A phenylalanine on one of the target's helices offers its ring to several binder side chains at once, in a site that also includes an exposed strand edge and scattered charges. Our target is a CpXC domain-containing protein from Thermohalobacteraceae: MLIDSNIAIAIRCDICGEITIHDVSLFDFSRSKKINLECECGQSSAIIKTKDYKSFWIELFCFACQDIHVFKYSLRKLLKGKIIARCIETGIEISFIGKNDDIKQLVKEYEKDSEEILNELGFYDYFQNFDIMMKVINRIREMDNEGRVFCDCGSDNIQTDLYPDRIELRCIECGSVHLIYAETEEDLKKVLECAEIQMHKYSFQCIDSRFGNNDRNKKG

We start from this 66-residue minibinder: MKLTREEKLQEVVELIRRGLSVERRVMENPEGATLTRRELDLLFFLYVGIFSFEPREILRAVIDAN

Backbone model:
Amino acid sequence: MLIDSNIAIAIRCDICGEITIHDVSLFDFSRSKKINLECECGQSSAIIKTKDYKSFWIELFCFACQDIHVFKYSLRKLLKGKIIARCIETGIEISFIGKNDDIKQLVKEYEKDSEEILNELGFYDYFQNFDIMMKVINRIREMDNEGRVFCDCGSDNIQTDLYPDRIELRCIECGSVHLIYAETEEDLKKVLECAEIQMHKYSFQCIDSRFGNNDRNKKG
Amino acid sequence: MKLTREEKLQEVVELIRRGLSVERRVMENPEGATLTRRELDLLFFLYVGIFSFEPREILRAVIDAN
Repeated sequence: MLIDSNIAIAIRCDICGEITIHDVSLFDFSRSKKINLECECGQSSAIIKTKDYKSFWIELFCFACQDIHVFKYSLRKLLKGKIIARCIETGIEISFIGKNDDIKQLVKEYEKDSEEILNELGFYDYFQNFDIMMKVINRIREMDNEGRVFCDCGSDNIQTDLYPDRIELRCIECGSVHLIYAETEEDLKKVLECAEIQMHKYSFQCIDSRFGNNDRNKKG
Repeated sequence: MKLTREEKLQEVVELIRRGLSVERRVMENPEGATLTRRELDLLFFLYVGIFSFEPREILRAVIDAN
């Protein structure tokens, strides 16, 4: 009856690491020849472009190469589906493109395998809250990559101690310690609300400001 | 100089091996595991790899070999 003009693209976010299935309608290109495929985390996007509806270019980040690869597909190939986008440098699978039901099933199988690996490695049982801890770690790494984790002693040599329920940041030069709990959604919200982590020379701090850490640092 | 495809694949395998070594140290130290910035990146790299299409079968093979 109707020809399905939608294609599904499974993409791993290069910031949060989650796989998102993007539904792209070919009619979406009528207003713009370039579509951003944004991750739910809001921090990254892949790009799909066309000039003439005959050829489509998809820009995908490759975690193995730490760089963007560009893939070209004809409209016919996109509509046929069952596409595995592979890193040209390593051969590793980067993305899957096809019909929504096929892609959903494939991603579900990958998620099941991922759960098996997590259980085998023991990560799920080690952390008090695995999902919260991963999101907190990612936020800290994001801030650190942008130079927003630093000590006012002038050092950027900050050691990380990882615990089942928290992260401790320690300035190696002055011994300052900054505690970040990662057990609850409230803990995550507090970290997400921080624009930066400024460590104070010779101090002990906790991101949970309920204990007045900022007041103590000012007196310090 | 640019790396060949095989050499780049071996780099991914090595990153996974190093990440698994960091993971093992974290699991063995519930009283706290000290990580450098690079080791934290490797641990996160391993976590991200678990949830993606990329190196899943390589990850499984490296786990099984260790």

Every structure and every shift in binding here comes from computation, not measurement. Each trial alters the best binder so far, which we call the template.

We begin with L40Y+L59M. The binder's L40 rests against target I137, R141 and T160, and its L59 against I117. These changes are predicted to strongly disfavor binding. No reliable pose emerges, so we have no new contacts to inspect. Tyrosine may be too large here, though either change could be responsible.

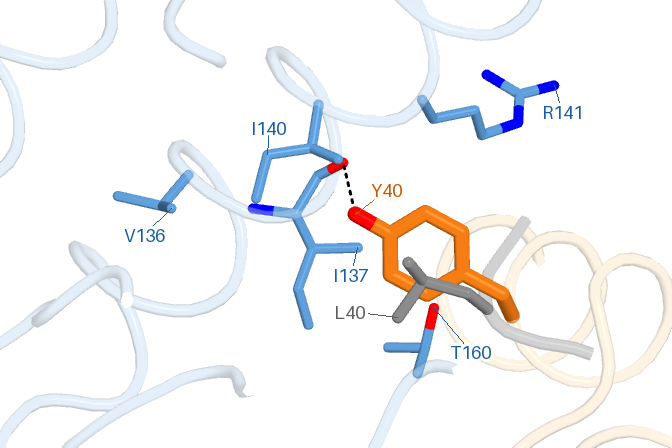
L40Y beside target I137, R141 and T160, with the old side chain gray, the new one orange and target residues blue. Only one of the repeated predictions is pictured each time, with dashes for its possible hydrogen bonds; the text follows the consensus of the predictions, so the two can differ.

Next is A33G+F53I. The binder's A33 pairs its backbone with target L162, while its F53 contacts a patch including I19, F96 and Y110. In this model, the pair appears to leave the binder far worse at binding. Its placement is uncertain; glycine might loosen the strand, or isoleucine underfill the ring's space.

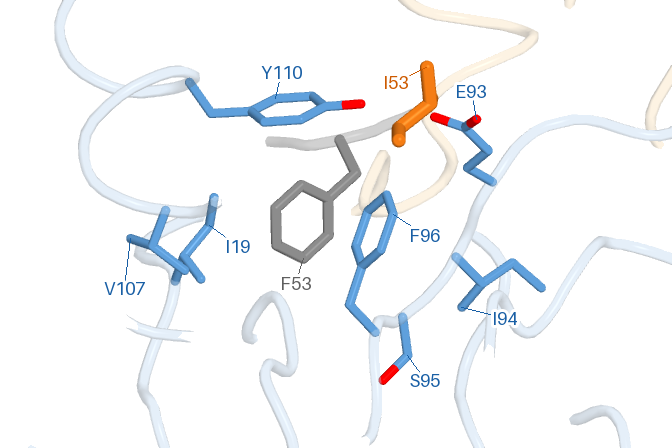
F53I overlaid on the earlier pose, near target I19, F96 and Y110.

R37Y+I63W replaces an arginine that forms a salt bridge with target D144 and an isoleucine that touches target L121. With these changes, the binder is expected to bind much less strongly. The complex is unresolved, and lost charge and added bulk are both plausible causes.

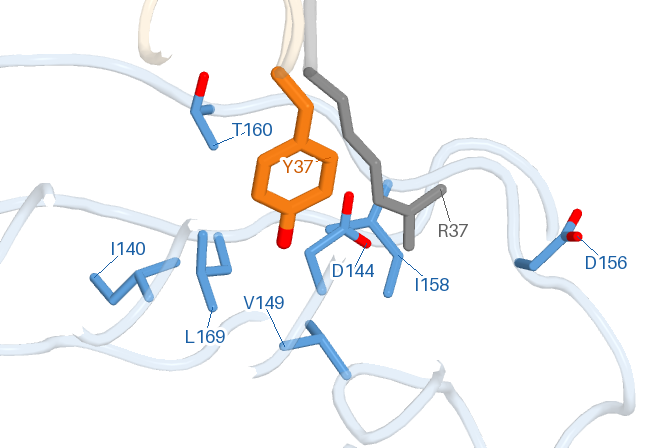
R37Y near target D144, D156 and T160.

Now take L35Y+V48L. The binder's L35 pairs with the backbone of target T160 and leans on L162, while its V48 grazes R12. The pair sharply weakens predicted binding. No convincing arrangement appears, perhaps because one of the larger side chains crowds the interface.

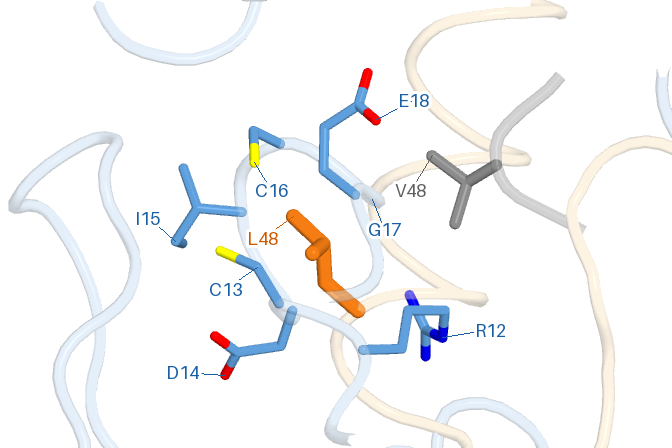
V48L overlaid on the earlier pose, near target R12, C16 and G17.

In R5P+I50P, the old arginine touches target T90, and the old isoleucine contacts target S114, I117 and L118, with a backbone hydrogen bond to S114. These changes heavily disfavor binding in the model, leaving no dependable pose. Both positions are helical, and proline, lacking an amide hydrogen, could distort either helix.

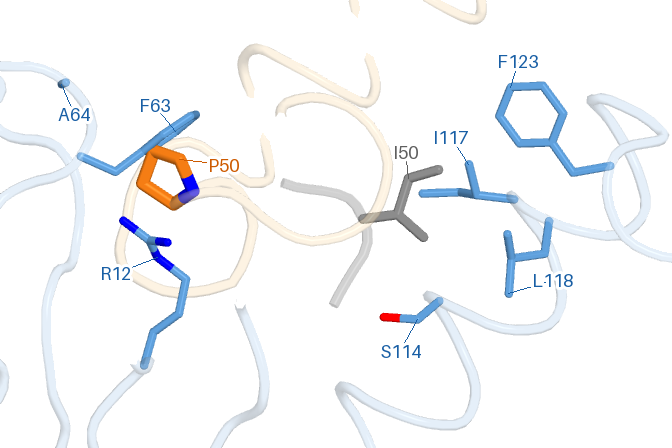
I50P overlaid on the earlier pose, near target S114, I117 and L118.

R37K revisits the arginine that pairs with target D144 and hydrogen-bonds to the backbone of D156. In this model, the binder appears no better or worse at binding. Lysine keeps the salt bridge and loses the hydrogen bond, suggesting that this bond is dispensable. The template keeps R37.

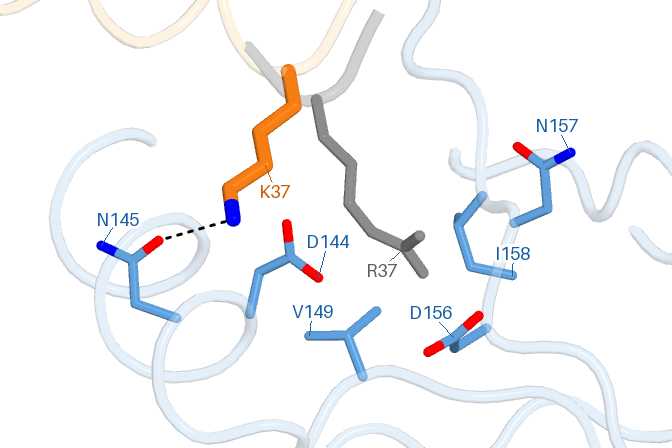
R37K beside target D144 and D156.

L46H alters a leucine that only brushes target L121 and F123, our opening phenylalanine. So changed, the binder is expected to bind about as strongly. Histidine just reaches L121, and small gains and losses elsewhere may cancel. We do not carry it forward.

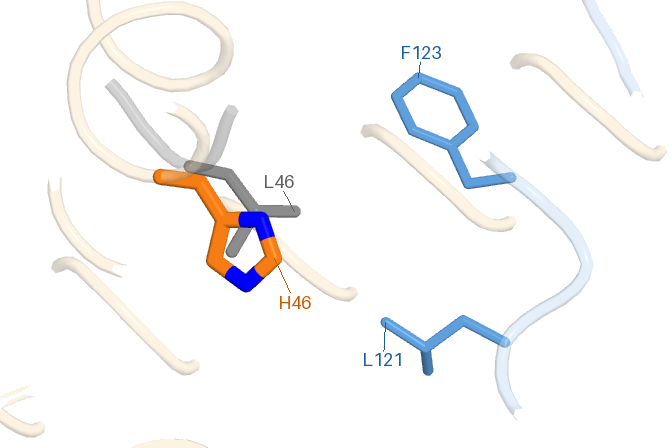
L46H beside target L121 and F123.

A33F+L46Y changes that same leucine and the alanine paired with target L162. Together they greatly weaken computed binding. There is no trustworthy pose to explain why, though either ring might lack room.

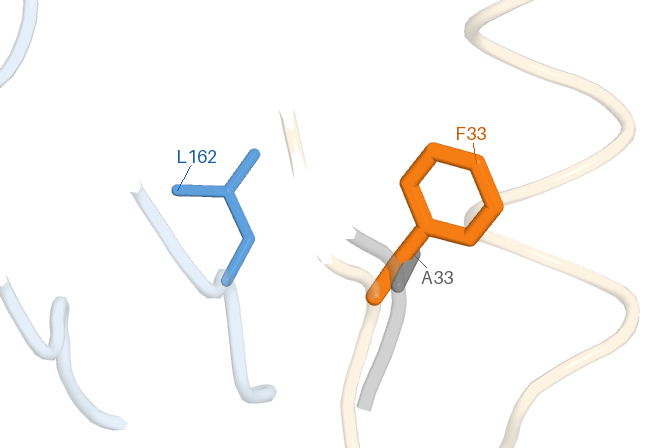
A33F beside target L162.

With F45R+F53E, we exchange one ring lying on target F63 and another beside target I19, F96 and Y110. The combination is predicted to strongly disfavor binding. The binder finds no clear position, plausibly because burying charges against nonpolar surfaces is costly.

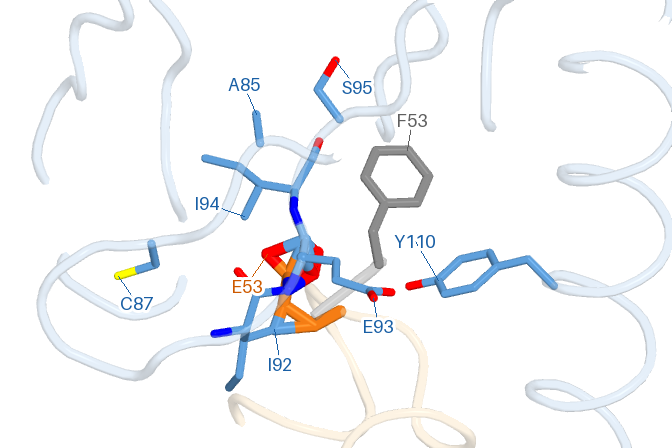
F53E near target E93, S95 and Y110.

R60L replaces an arginine in the binder's fourth helix that forms a salt bridge with target E120. In this model, it appears to leave the binder much worse at binding, with no settled pose. This change stands alone, so we can infer that the arginine matters, probably through its charge pair.

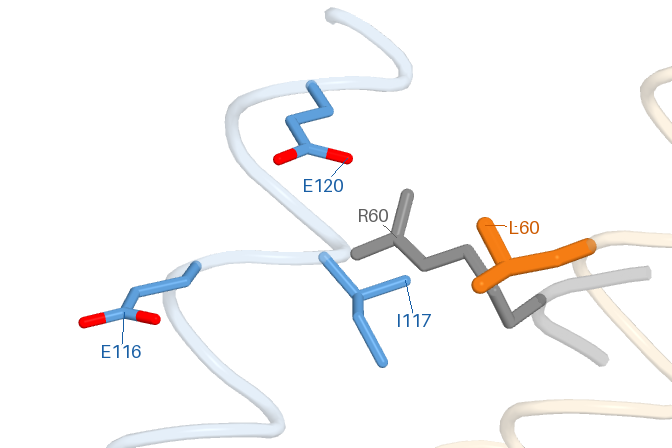
R60L near target E116, I117 and E120.

Consider R5D+N29M. The binder's R5 touches target T90, and its loop residue N29 skims Y126. With this pair, we get a prediction of far weaker binding and no usable contacts. Aspartate might be repelled by nearby target E89, but we cannot separate the changes.

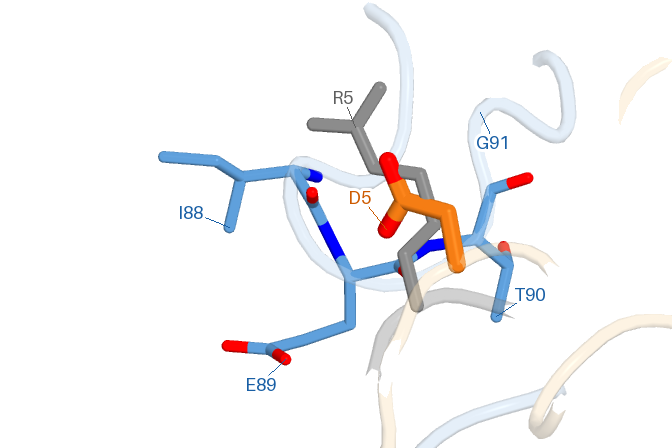
R5D overlaid on the earlier pose, near target E89 and T90.

V26F+F45M alters a valine nestled against target Y126 and L162, and the ring on target F63. The pair severely weakens modelled binding. The geometry is uncertain; crowding at binder position 26 or lost aromatic packing at 45 could explain the result.

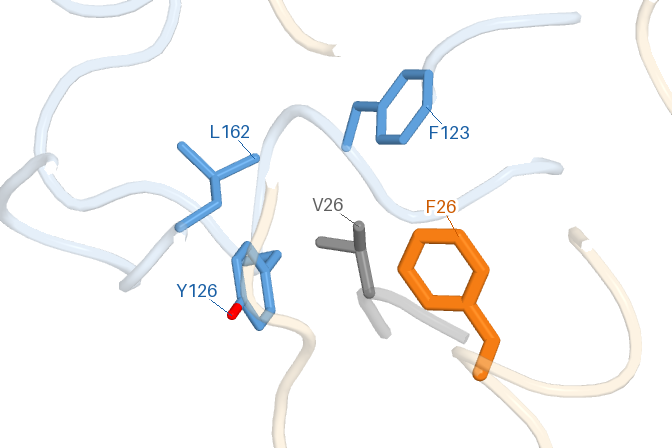
V26F overlaid on the earlier pose, near target F123, Y126 and L162.

Still on the starting design, E54G removes a third-helix glutamate side chain that lies against target I92. This change is predicted to favor binding. Glycine makes only faint contact with target I92 and E93, so the benefit may come from removing a negative charge near E93, or from greater backbone freedom. E54G joins the template.

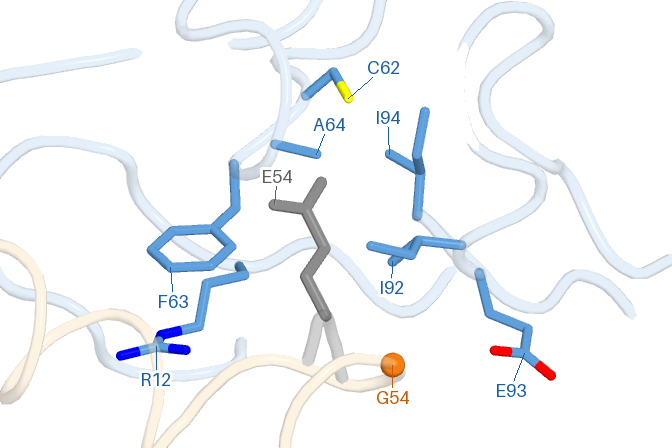
E54G beside target I92 and E93.

Then comes A33V+Y47M. The binder's A33 pairs with target L162, and its Y47 now touches F130 and M134 and hydrogen-bonds to the backbone of C16. In this model, the pair appears to leave the binder far better at binding.

Valine keeps the backbone pairing and adds packing against target L162. Its branched shape suits strands, and it may offer a middle size between the glycine and phenylalanine tried earlier, both also in paired changes. Methionine settles among target F123, F127, F130, M133, M134 and I137, where a flexible nonpolar chain probably fits better than a rigid ring with a hydroxyl. Neither change can take sole credit, and both enter the template.

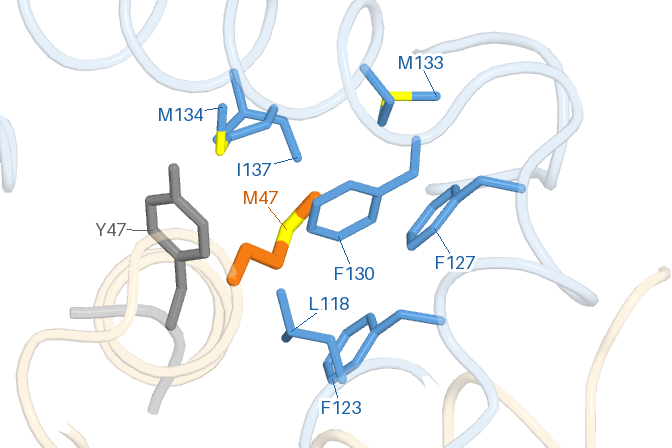
Y47M among target F123, F127, F130, M133, M134 and I137.

F53R replaces the ring that, in this template, contacts target R12, I19, F96 and Y110. After this change, the binder is expected to bind less strongly. Arginine only grazes target E93 and D113, and the lost packing probably explains the decline. The earlier isoleucine and glutamate variants are consistent with that reading. F53 stays.

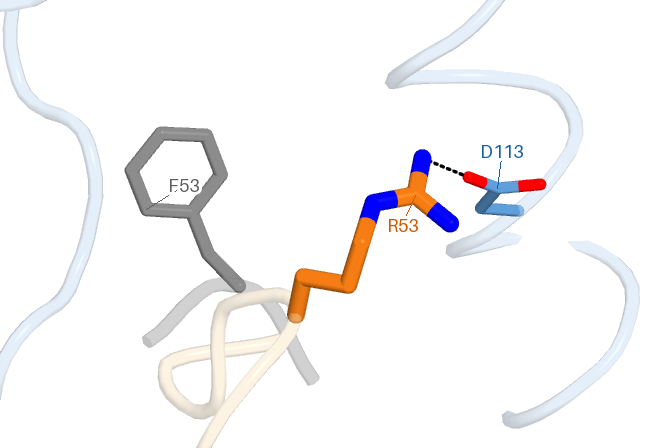
F53R near target D113, with the old binder overlaid on the new pose.

E11R+G54E changes a glutamate with no steady target partner and the glycine lightly touching target I92 and E93. The pair weakens predicted binding. The binder's R11 hydrogen-bonds to the backbones of target I88 and E89, and its E54 forms a salt bridge with R86. But the pose shifts, and binder R5 and K8 lose contacts, which may outweigh those gains. The template stands.

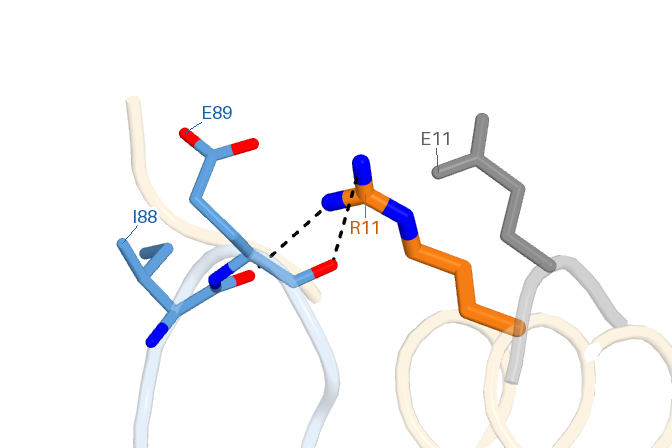
E11R beside target I88 and E89.

What about G54E alone, replacing that glycine beside target I92 and E93? It disfavors binding in the model. The glutamate gains a backbone hydrogen bond and packing with target E93, but brings like charges together. That supports repulsion as a cost of glutamate here, and shows that the decline does not require E11R.

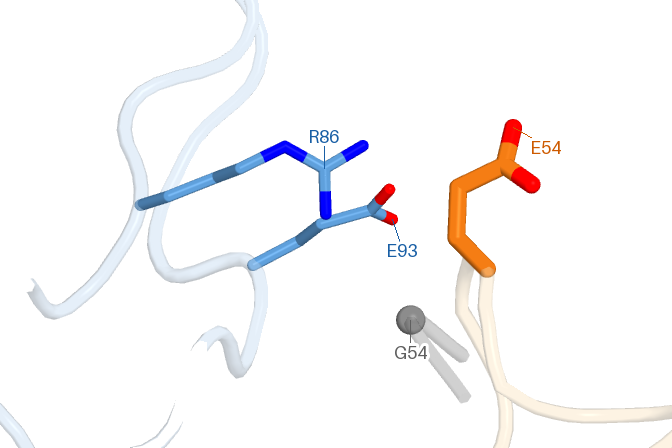
G54E near target R86 and E93, with the old binder overlaid on the new pose.

Our best design is therefore A33V+Y47M+E54G, predicted to bind far better than the start: MKLTREEKLQEVVELIRRGLSVERRVMENPEGVTLTRRELDLLFFLMVGIFSFGPREILRAVIDAN

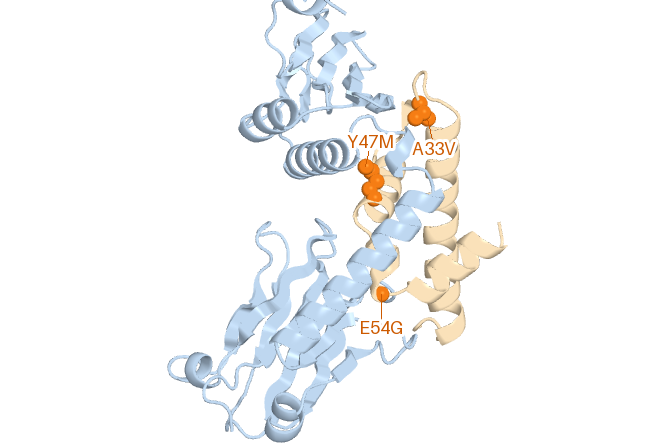
The final complex, with the target pale blue, the binder pale orange and the changes A33V+Y47M+E54G marked by orange spheres.

So what does this target want? The predictions favor a nonpolar core, with binder M47 reaching the cluster around target F123, F130 and M134, supported by binder L40, L43 and F44. They favor a short strand, binder V33 through L35, paired with target T160 and L162, and an aromatic ring at binder position 53 against target F96 and Y110.

Around that core, they favor complementary charges: binder R60 facing target E120, arginine or lysine at 37 facing target D144, and no acid at 54 near target E93, where glycine does better. They argue against charge at binder position 53 and, less certainly because those changes came in pairs, against helical prolines and bulky rings at binder positions 26, 33, 35 and 40.